# Designing a minibinder against MsrB

The target is peptide methionine sulfoxide reductase MsrB from Methylibium petroleiphilum.

Target sequence: MSSTDDKPRKVQKTEAEWRAQLDPMQFEVTRHGATERAFTGKYADHWQEGVYHCVGCNAPLFDSGTKFDAGCGWPSYFQPLRGEIIDRVVDRSHGMVRVEVRCQDCGAHLGHVFPDGPEPTGERYCINSASLGFEPRK

Starting binder sequence: MVRRRAEEEFRRFRRLYERMERDGLSREERREMRRVLRRLFRLLHRLFPDDQELEELMMARPINDNPEYIRERVRQFRELLEEYVRRR

The predicted pose of the binder on its target:
Amino acid sequence: MSSTDDKPRKVQKTEAEWRAQLDPMQFEVTRHGATERAFTGKYADHWQEGVYHCVGCNAPLFDSGTKFDAGCGWPSYFQPLRGEIIDRVVDRSHGMVRVEVRCQDCGAHLGHVFPDGPEPTGERYCINSASLGFEPRK
Amino acid sequence: MVRRRAEEEFRRFRRLYERMERDGLSREERREMRRVLRRLFRLLHRLFPDDQELEELMMARPINDNPEYIRERVRQFRELLEEYVRRR
Repeated sequence: MSSTDDKPRKVQKTEAEWRAQLDPMQFEVTRHGATERAFTGKYADHWQEGVYHCVGCNAPLFDSGTKFDAGCGWPSYFQPLRGEIIDRVVDRSHGMVRVEVRCQDCGAHLGHVFPDGPEPTGERYCINSASLGFEPRK
Repeated sequence: MVRRRAEEEFRRFRRLYERMERDGLSREERREMRRVLRRLFRLLHRLFPDDQELEELMMARPINDNPEYIRERVRQFRELLEEYVRRR
């Protein structure tokens, strides 16, 4: 886990600017890589049609049509809207090797991707609700 | 009792794990492993609801029938799950 992100990003703000914009849970998750508690996020059991976007920079990340019930306590998706909007980083924390996923545009920690998801991709993006906003489809 | 049920599920898990190491698991046995782990994690989460490390393990648990992924994750989990089941 890295609280320092030295990659150039389309959206760059200071820690103070992010803290002013985000509530405390959003800030800790997106900027410091915290994980929200299982089954507590507002999108863990949320099935309305629409687009989930990065809470920090509003980049569109996941379509509701890719959301599925993984039974693990966090919102899960089998595919992002575009591959390049997700930055992938090896994560060796917690005695495991996982792949962390971040918003490509602002570097926000989103969660992790696992190779145990459903067809068509075989992937499971396990994402913190605190990293997401939602735009309903009308 | 939640604890007794967790011990029962862990014994089922251990038998499947030993078979996996010795001979591998059939497709049906892999499905059973997933069901046992799901029940075990649910029971352990009830026993230790404030344990965030347990939640990180729950996040990484297998949810489909990929034999290579199941084997890798289950090997990582075995000693950790045994420790949780042994706690008071």

All structures and effects on binding described here are computed predictions, not laboratory measurements.

## The central helix and its flanks

Problem: Binder Arg38 grazes target Gly71, and binder Ala60, in helix 3, rests against target Phe114. Should R38S with A60Y go into the affinity-maturation round?

Solution: No; the pair is predicted to undermine binding. Tyr60 reaches target Met96, Arg98 and Phe114 and hydrogen-bonds to the Val97 backbone. Its ring may crowd a spot suited to alanine, though R38S could also be responsible.

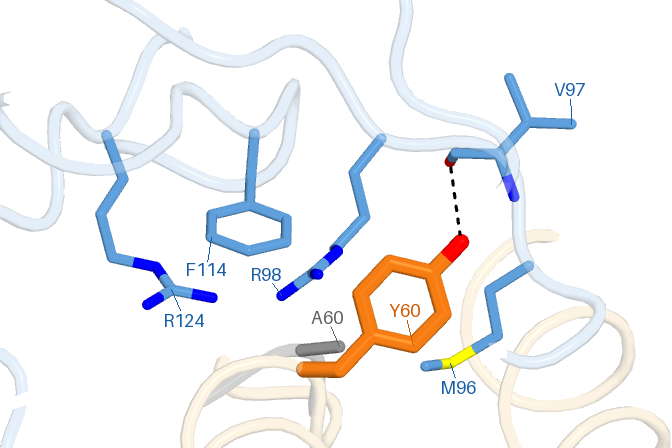
A60Y is shown near target Met96, Arg98 and Phe114, with the old side chain gray, the new one orange and target residues blue. In every panel, a dashed line is a polar contact in that particular model; the text counts only contacts that most of the models share.

Problem: In binder helix 3, Leu57 touches target Met96, while Met59 lies against target Trp74, His112, Phe114 and Cys126. In the model, do L57A and M59H tighten or loosen the complex?

Solution: They tighten the modelled complex greatly, and this design becomes the parent sequence. His59 occupies the same pocket and adds a hydrogen bond to the target Cys126 backbone, while Ala57 only brushes Met96. A rigid, polar ring may anchor the helix better than flexible methionine, but neither replacement is tested alone.

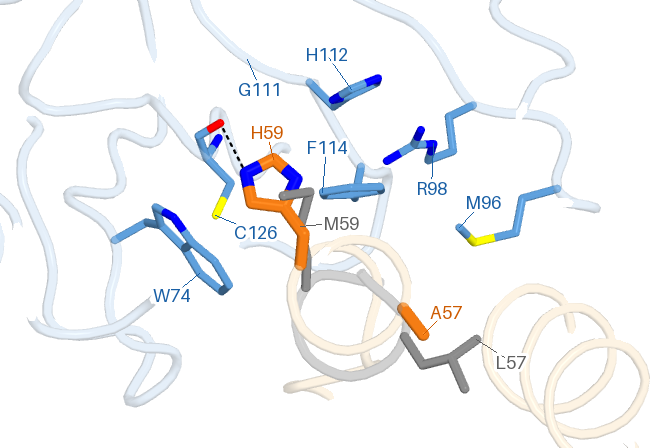
M59H and L57A are shown with target Trp74, Met96, His112 and Cys126.

Problem: Binder His45, in helix 2, contacts target Arg37. Binder loop residue Ile63 touches target Arg124 and bonds through its backbone to Asp116. Is predicted binding stronger or weaker with H45Y and I63S?

Solution: Neither; it is about equal, so the parent sequence stays. Tyr45 hydrogen-bonds to Arg37, and Ser63 adds bonds to Asp116 and Arg124. Binder Pro49 and Asp50 lose their bonds to Arg37, perhaps cancelling these gains.

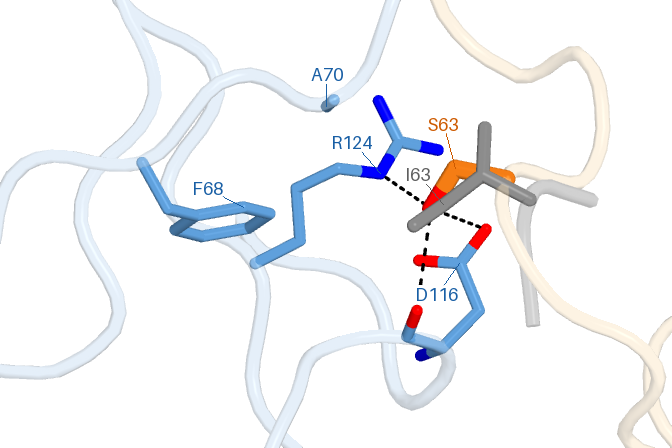
I63S is shown with target Asp116 and Arg124.

Problem: Binder Glu56, in helix 3, hydrogen-bonds to target Thr35, touches His94 and forms a salt bridge with Arg98. Would E56N, together with I63S beside target Asp116 and Arg124, be a gain or a loss for binding?

Solution: A large predicted loss. Asn56 hydrogen-bonds to all three of glutamate's partners, and Ser63 again adds polar bonds. Binder Pro49, Asn64 and Asn66 lose hydrogen bonds, so this combination may seat the binder less well.

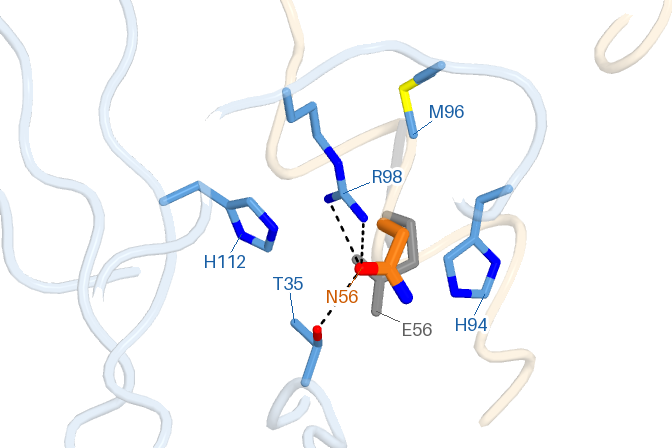
E56N is shown with target Thr35, His94 and Arg98.

## Helix 4 and the connecting loops

Problem: In binder helix 4, Tyr69 lies against target Phe114, Pro115 and Asp116, and Glu72 skims target Val97. How would Y69W with E72L change engagement?

Solution: The pair sharply weakens predicted engagement. Trp69 keeps those neighbours and hydrogen-bonds to Asp116, Leu72 makes no lasting contact, and binder Asn66 loses its bond to Pro115. The larger ring may disturb the adjacent loop, or leucine may suit its position poorly.

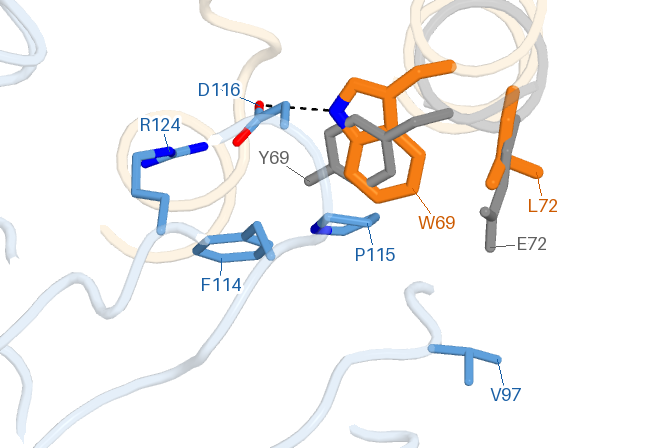
Y69W and E72L are shown with target Val97, Phe114, Pro115 and Asp116.

Problem: Binder Pro49, in the loop before helix 3, hydrogen-bonds through its backbone to target Arg37. Is P49Y affinity-enhancing, affinity-reducing or affinity-neutral?

Solution: Strongly affinity-reducing, by prediction. The binder can no longer be placed reliably, so its contacts are unknown. Proline restricts the backbone and probably helps shape this loop.

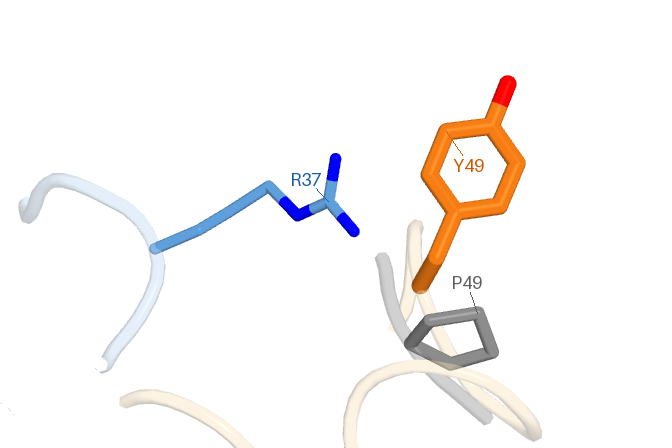
P49Y is shown with target Arg37.

Problem: Binder Met58, in helix 3, leans on target Trp74, and binder loop residue Asn66 bonds to the target Pro115 backbone. Should M58A with N66V go into affinity maturation?

Solution: No; the pair is expected to undermine binding severely, and the binder's placement becomes uncertain. Alanine offers less nonpolar surface and valine's side chain cannot hydrogen-bond, so either could be at fault.

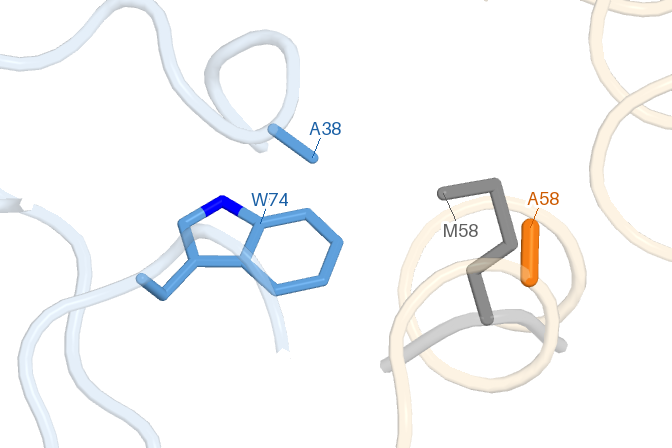
M58A is shown with target Ala38 and Trp74.

Problem: Binder Pro49 bonds to target Arg37, and binder Gln76, in helix 4, touches target Met96. Do P49H and Q76V tighten or loosen the modelled complex?

Solution: They loosen it greatly, leaving no dependable predicted arrangement. The resemblance to P49Y suggests that the loop needs proline, although Q76V may contribute.

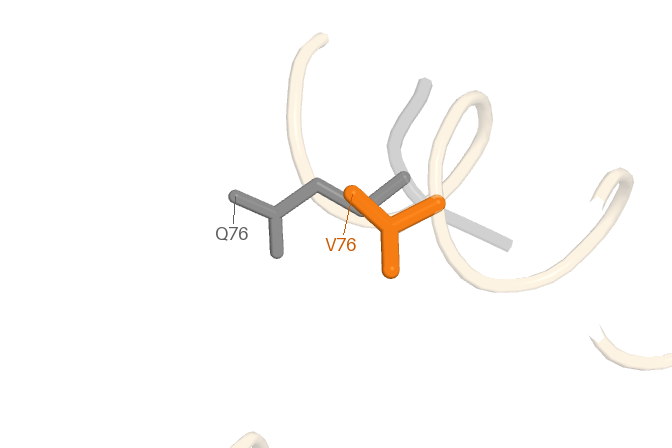
Q76V is shown with the old binder laid onto the new pose and no target residue close enough to draw.

Problem: Binder Arg73, in helix 4, hydrogen-bonds to the target Val97 backbone, while binder Ile63 meets target Asp116 and Arg124. Is binding stronger or weaker with I63S and R73Y?

Solution: Neither; it is predicted to be about equal, and the parent sequence stays. Tyr73 has no stable partner, and binder Glu53 lets go of target His94. The added hydrogen bonds from Ser63 may compensate.

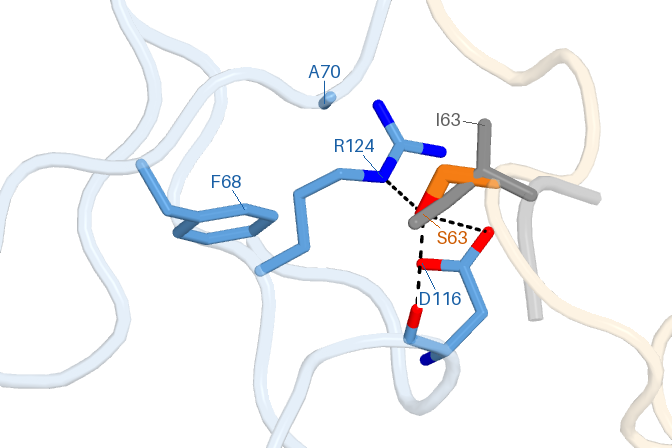
I63S is shown near target Phe68, Ala70, Asp116 and Arg124.

Problem: Binder Gln52, in helix 3, lightly touches target Thr35, and binder Arg73 bonds to target Val97. Would Q52N with R73V be a gain or a loss?

Solution: A predicted loss for binding. Asn52 only grazes target Thr35 and His94, Val73 loses contact, and binder Asp50 and Glu53 release target Arg37 and His94. Similar losses accompany R73Y, but here there is no Ser63, which might explain the difference.

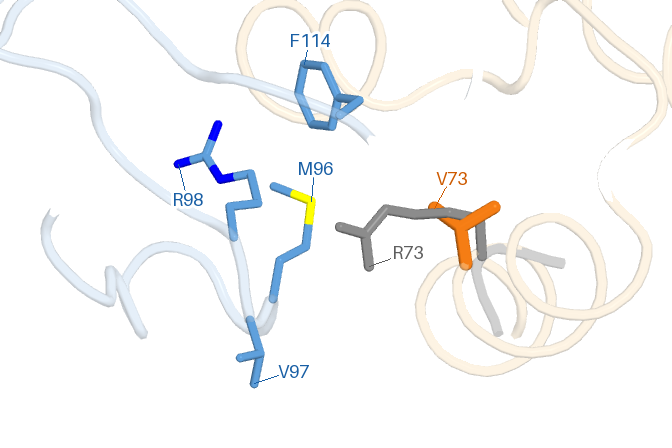
R73V is shown with target Met96, Val97 and Arg98.

Problem: In the binder's loops, Phe48 has no consistent target partner, while Arg61 bonds to the target Gly71 backbone and, through its own backbone, to target Arg124. How would F48Y with R61L change engagement?

Solution: Predicted engagement is about unchanged, and neither replacement is kept. Tyr48 remains unengaged, and Leu61 keeps only the Arg124 bond. Binder Arg38 now bonds to target Ala70 and Gly71, possibly standing in for Arg61.

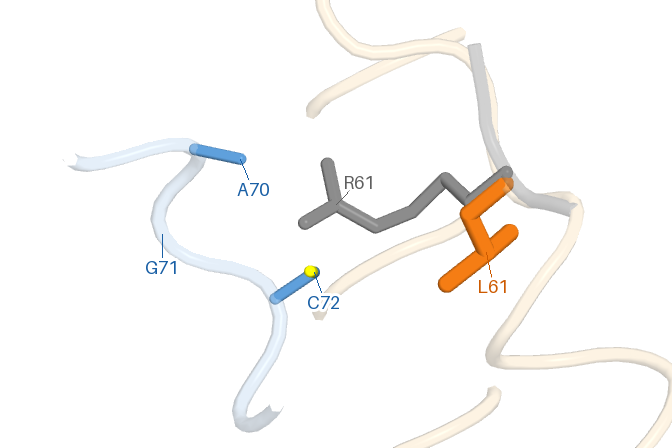
R61L is shown with target Ala70, Gly71 and Cys72.

## Helix 3 and the surrounding contacts

Problem: Binder Glu55 touches target Arg37 and bonds to the Ala38 backbone. Binder Glu56 meets target Thr35, His94 and Arg98. Is E55L with E56H affinity-enhancing, affinity-reducing or affinity-neutral?

Solution: Affinity-enhancing in the model, and this becomes the parent sequence. Leu55 nestles against target Thr35, Arg37 and Trp74, while His56 hydrogen-bonds to Thr35 and Arg98. Added nonpolar contact may outweigh the lost salt bridge, though the credit cannot be divided.

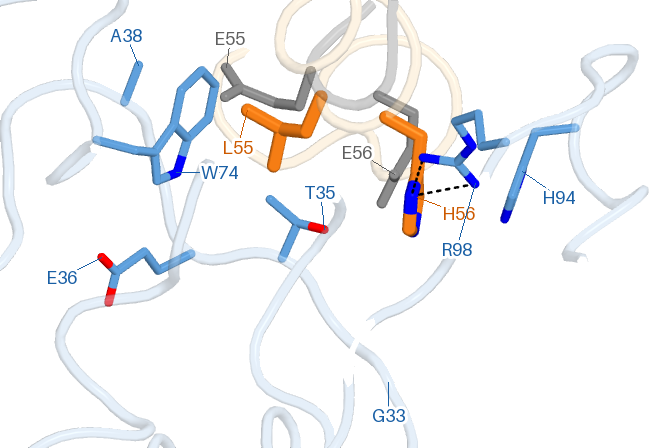
E55L and E56H are shown with target Thr35, Trp74, His94 and Arg98.

Problem: Binder His56 bonds to target Thr35 and Arg98 and rests against His94. Should H56N go into affinity maturation?

Solution: Yes; it is predicted to boost binding slightly and joins the parent sequence. Asn56 adds a hydrogen bond to His94 and one from its backbone to Arg98, so the compact amide probably fits better. Asparagine fares badly alongside Glu55 and Ser63, suggesting that its value depends on context.

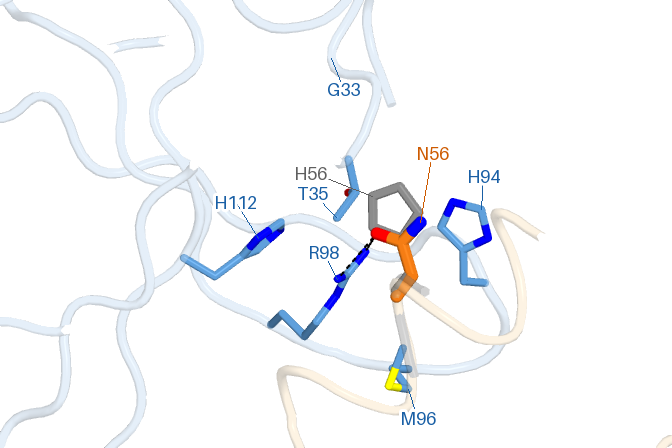
H56N is shown with target Thr35, His94 and Arg98.

Problem: Binder Ile63 now contacts target Phe68 and Ala70 as well as Asp116 and Arg124. Does I63S alone tighten or loosen the complex?

Solution: It loosens the modelled complex. Serine adds its usual hydrogen bonds but gives up Phe68 and Ala70. Isoleucine lacks those nonpolar contacts in the earlier parent sequence, which may be why serine is sometimes tolerated there.

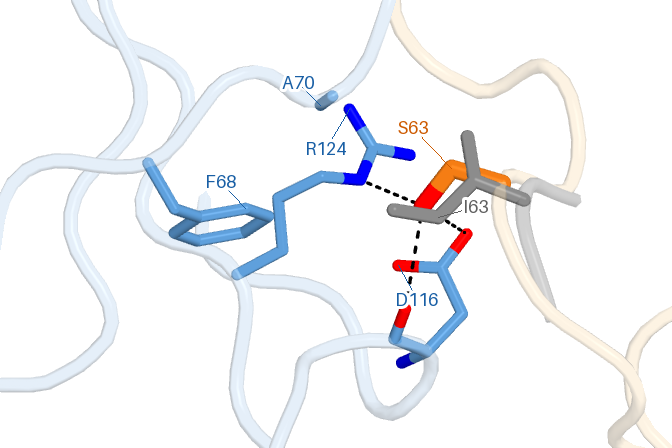
I63S is shown with target Phe68, Ala70, Asp116 and Arg124.

Problem: Binder loop residue Asp50 forms a salt bridge with target Arg37, and binder Leu55 touches target Thr35, Arg37 and Trp74. Is binding stronger or weaker with D50Q and L55M?

Solution: Much weaker, by prediction. Gln50 scarcely reaches Arg37, and Met55 loses Thr35 and Trp74. Both the missing charge and the poorer fit could matter.

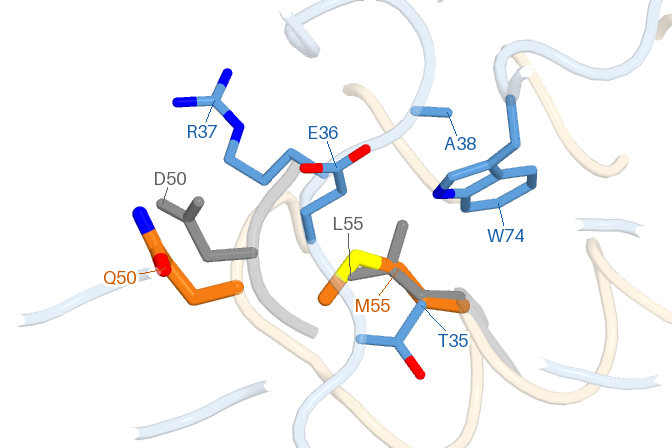
L55M and D50Q are shown with target Thr35, Arg37 and Trp74.

Problem: Binder Asn56 bonds to target Thr35, His94 and Arg98, and binder Arg61 to target Gly71 and Arg124. Would N56D with R61Y be a gain or a loss?

Solution: A large loss in predicted binding. Asp56 gains a salt bridge with Arg98, but Tyr61 drops the Gly71 bond and binder Glu53 loses its bond to His94. Removing water from a charged group may cost more than the bridge returns, or tyrosine may fit poorly.

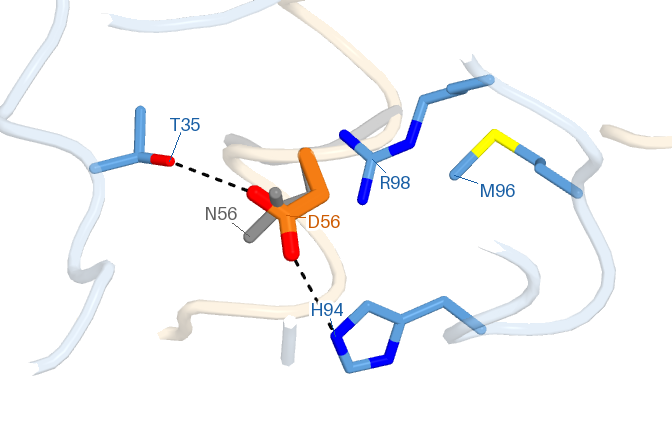
N56D is shown with target Thr35, His94 and Arg98.

Problem: Binder Ala60 sits against target Phe114, and binder Arg73 bonds to target Val97. How would A60L with R73Y change engagement?

Solution: The pair greatly weakens computed engagement, and no trustworthy placement emerges. Since R73Y is tolerated alongside I63S, and the A60Y design also suffers, bulk at position 60 is the likelier cause.

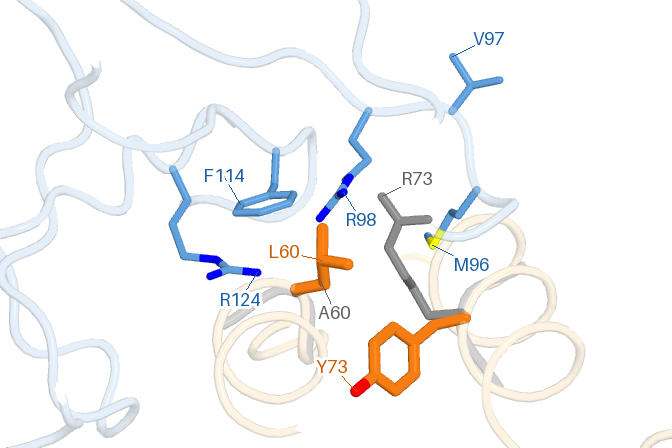
A60L and R73Y are shown with target Val97 and Phe114.

Problem: Binder Arg42, in helix 2, lies against target Phe39, and binder Ile63 touches target Phe68, Ala70, Asp116 and Arg124. Is R42M with I63Q affinity-enhancing, affinity-reducing or affinity-neutral?

Solution: Slightly affinity-reducing in the model, so the parent sequence stays. Met42 keeps the Phe39 contact, whereas Gln63 loses Phe68 and Ala70. As with serine, that loss is a plausible cause.

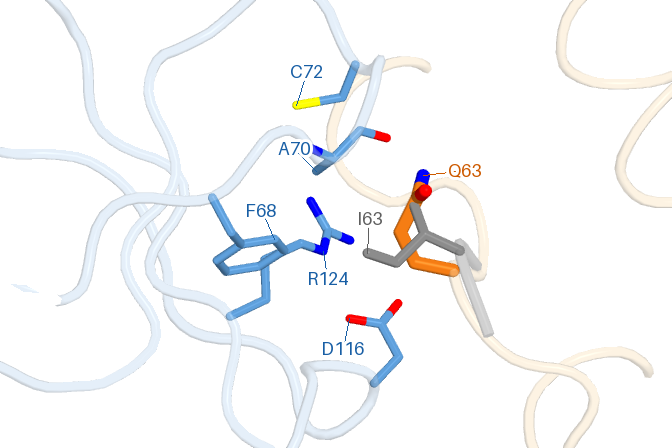
I63Q is shown with target Phe68, Ala70, Asp116 and Arg124.

## The whole interface

The best design carries E55L, E56N, L57A and M59H. It is predicted to bind far better than the starting binder, with a confidently modelled interface.

Final sequence: MVRRRAEEEFRRFRRLYERMERDGLSREERREMRRVLRRLFRLLHRLFPDDQELLNAMHARPINDNPEYIRERVRQFRELLEEYVRRR

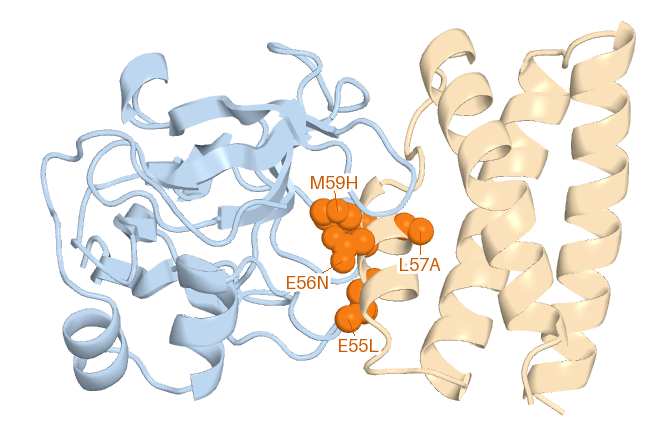
The final complex is shown with the target pale blue, the binder pale orange and side chains that differ from the start as orange spheres.

The predictions favor an interface built on binder helix 3. His59 sits among target Trp74, His112, Phe114 and Cys126, and the binder's nonpolar Leu55 and Met58 flank Trp74. With Leu55 present, a neutral amide at position 56 suits target Thr35, His94 and Arg98. Alanine suffices at position 57 and appears preferable at 60.

Around that helix, the predictions favor binder Pro49 for loop shape, acidic Asp50 opposite target Arg37, and nonpolar Ile63 against target Phe68 and Ala70. The best design also retains binder Asn66, Tyr69 and Arg73, though these are only varied in paired replacements. The models argue against replacing Pro49, enlarging Ala60, or giving up well-fitted nonpolar contacts for extra hydrogen bonds.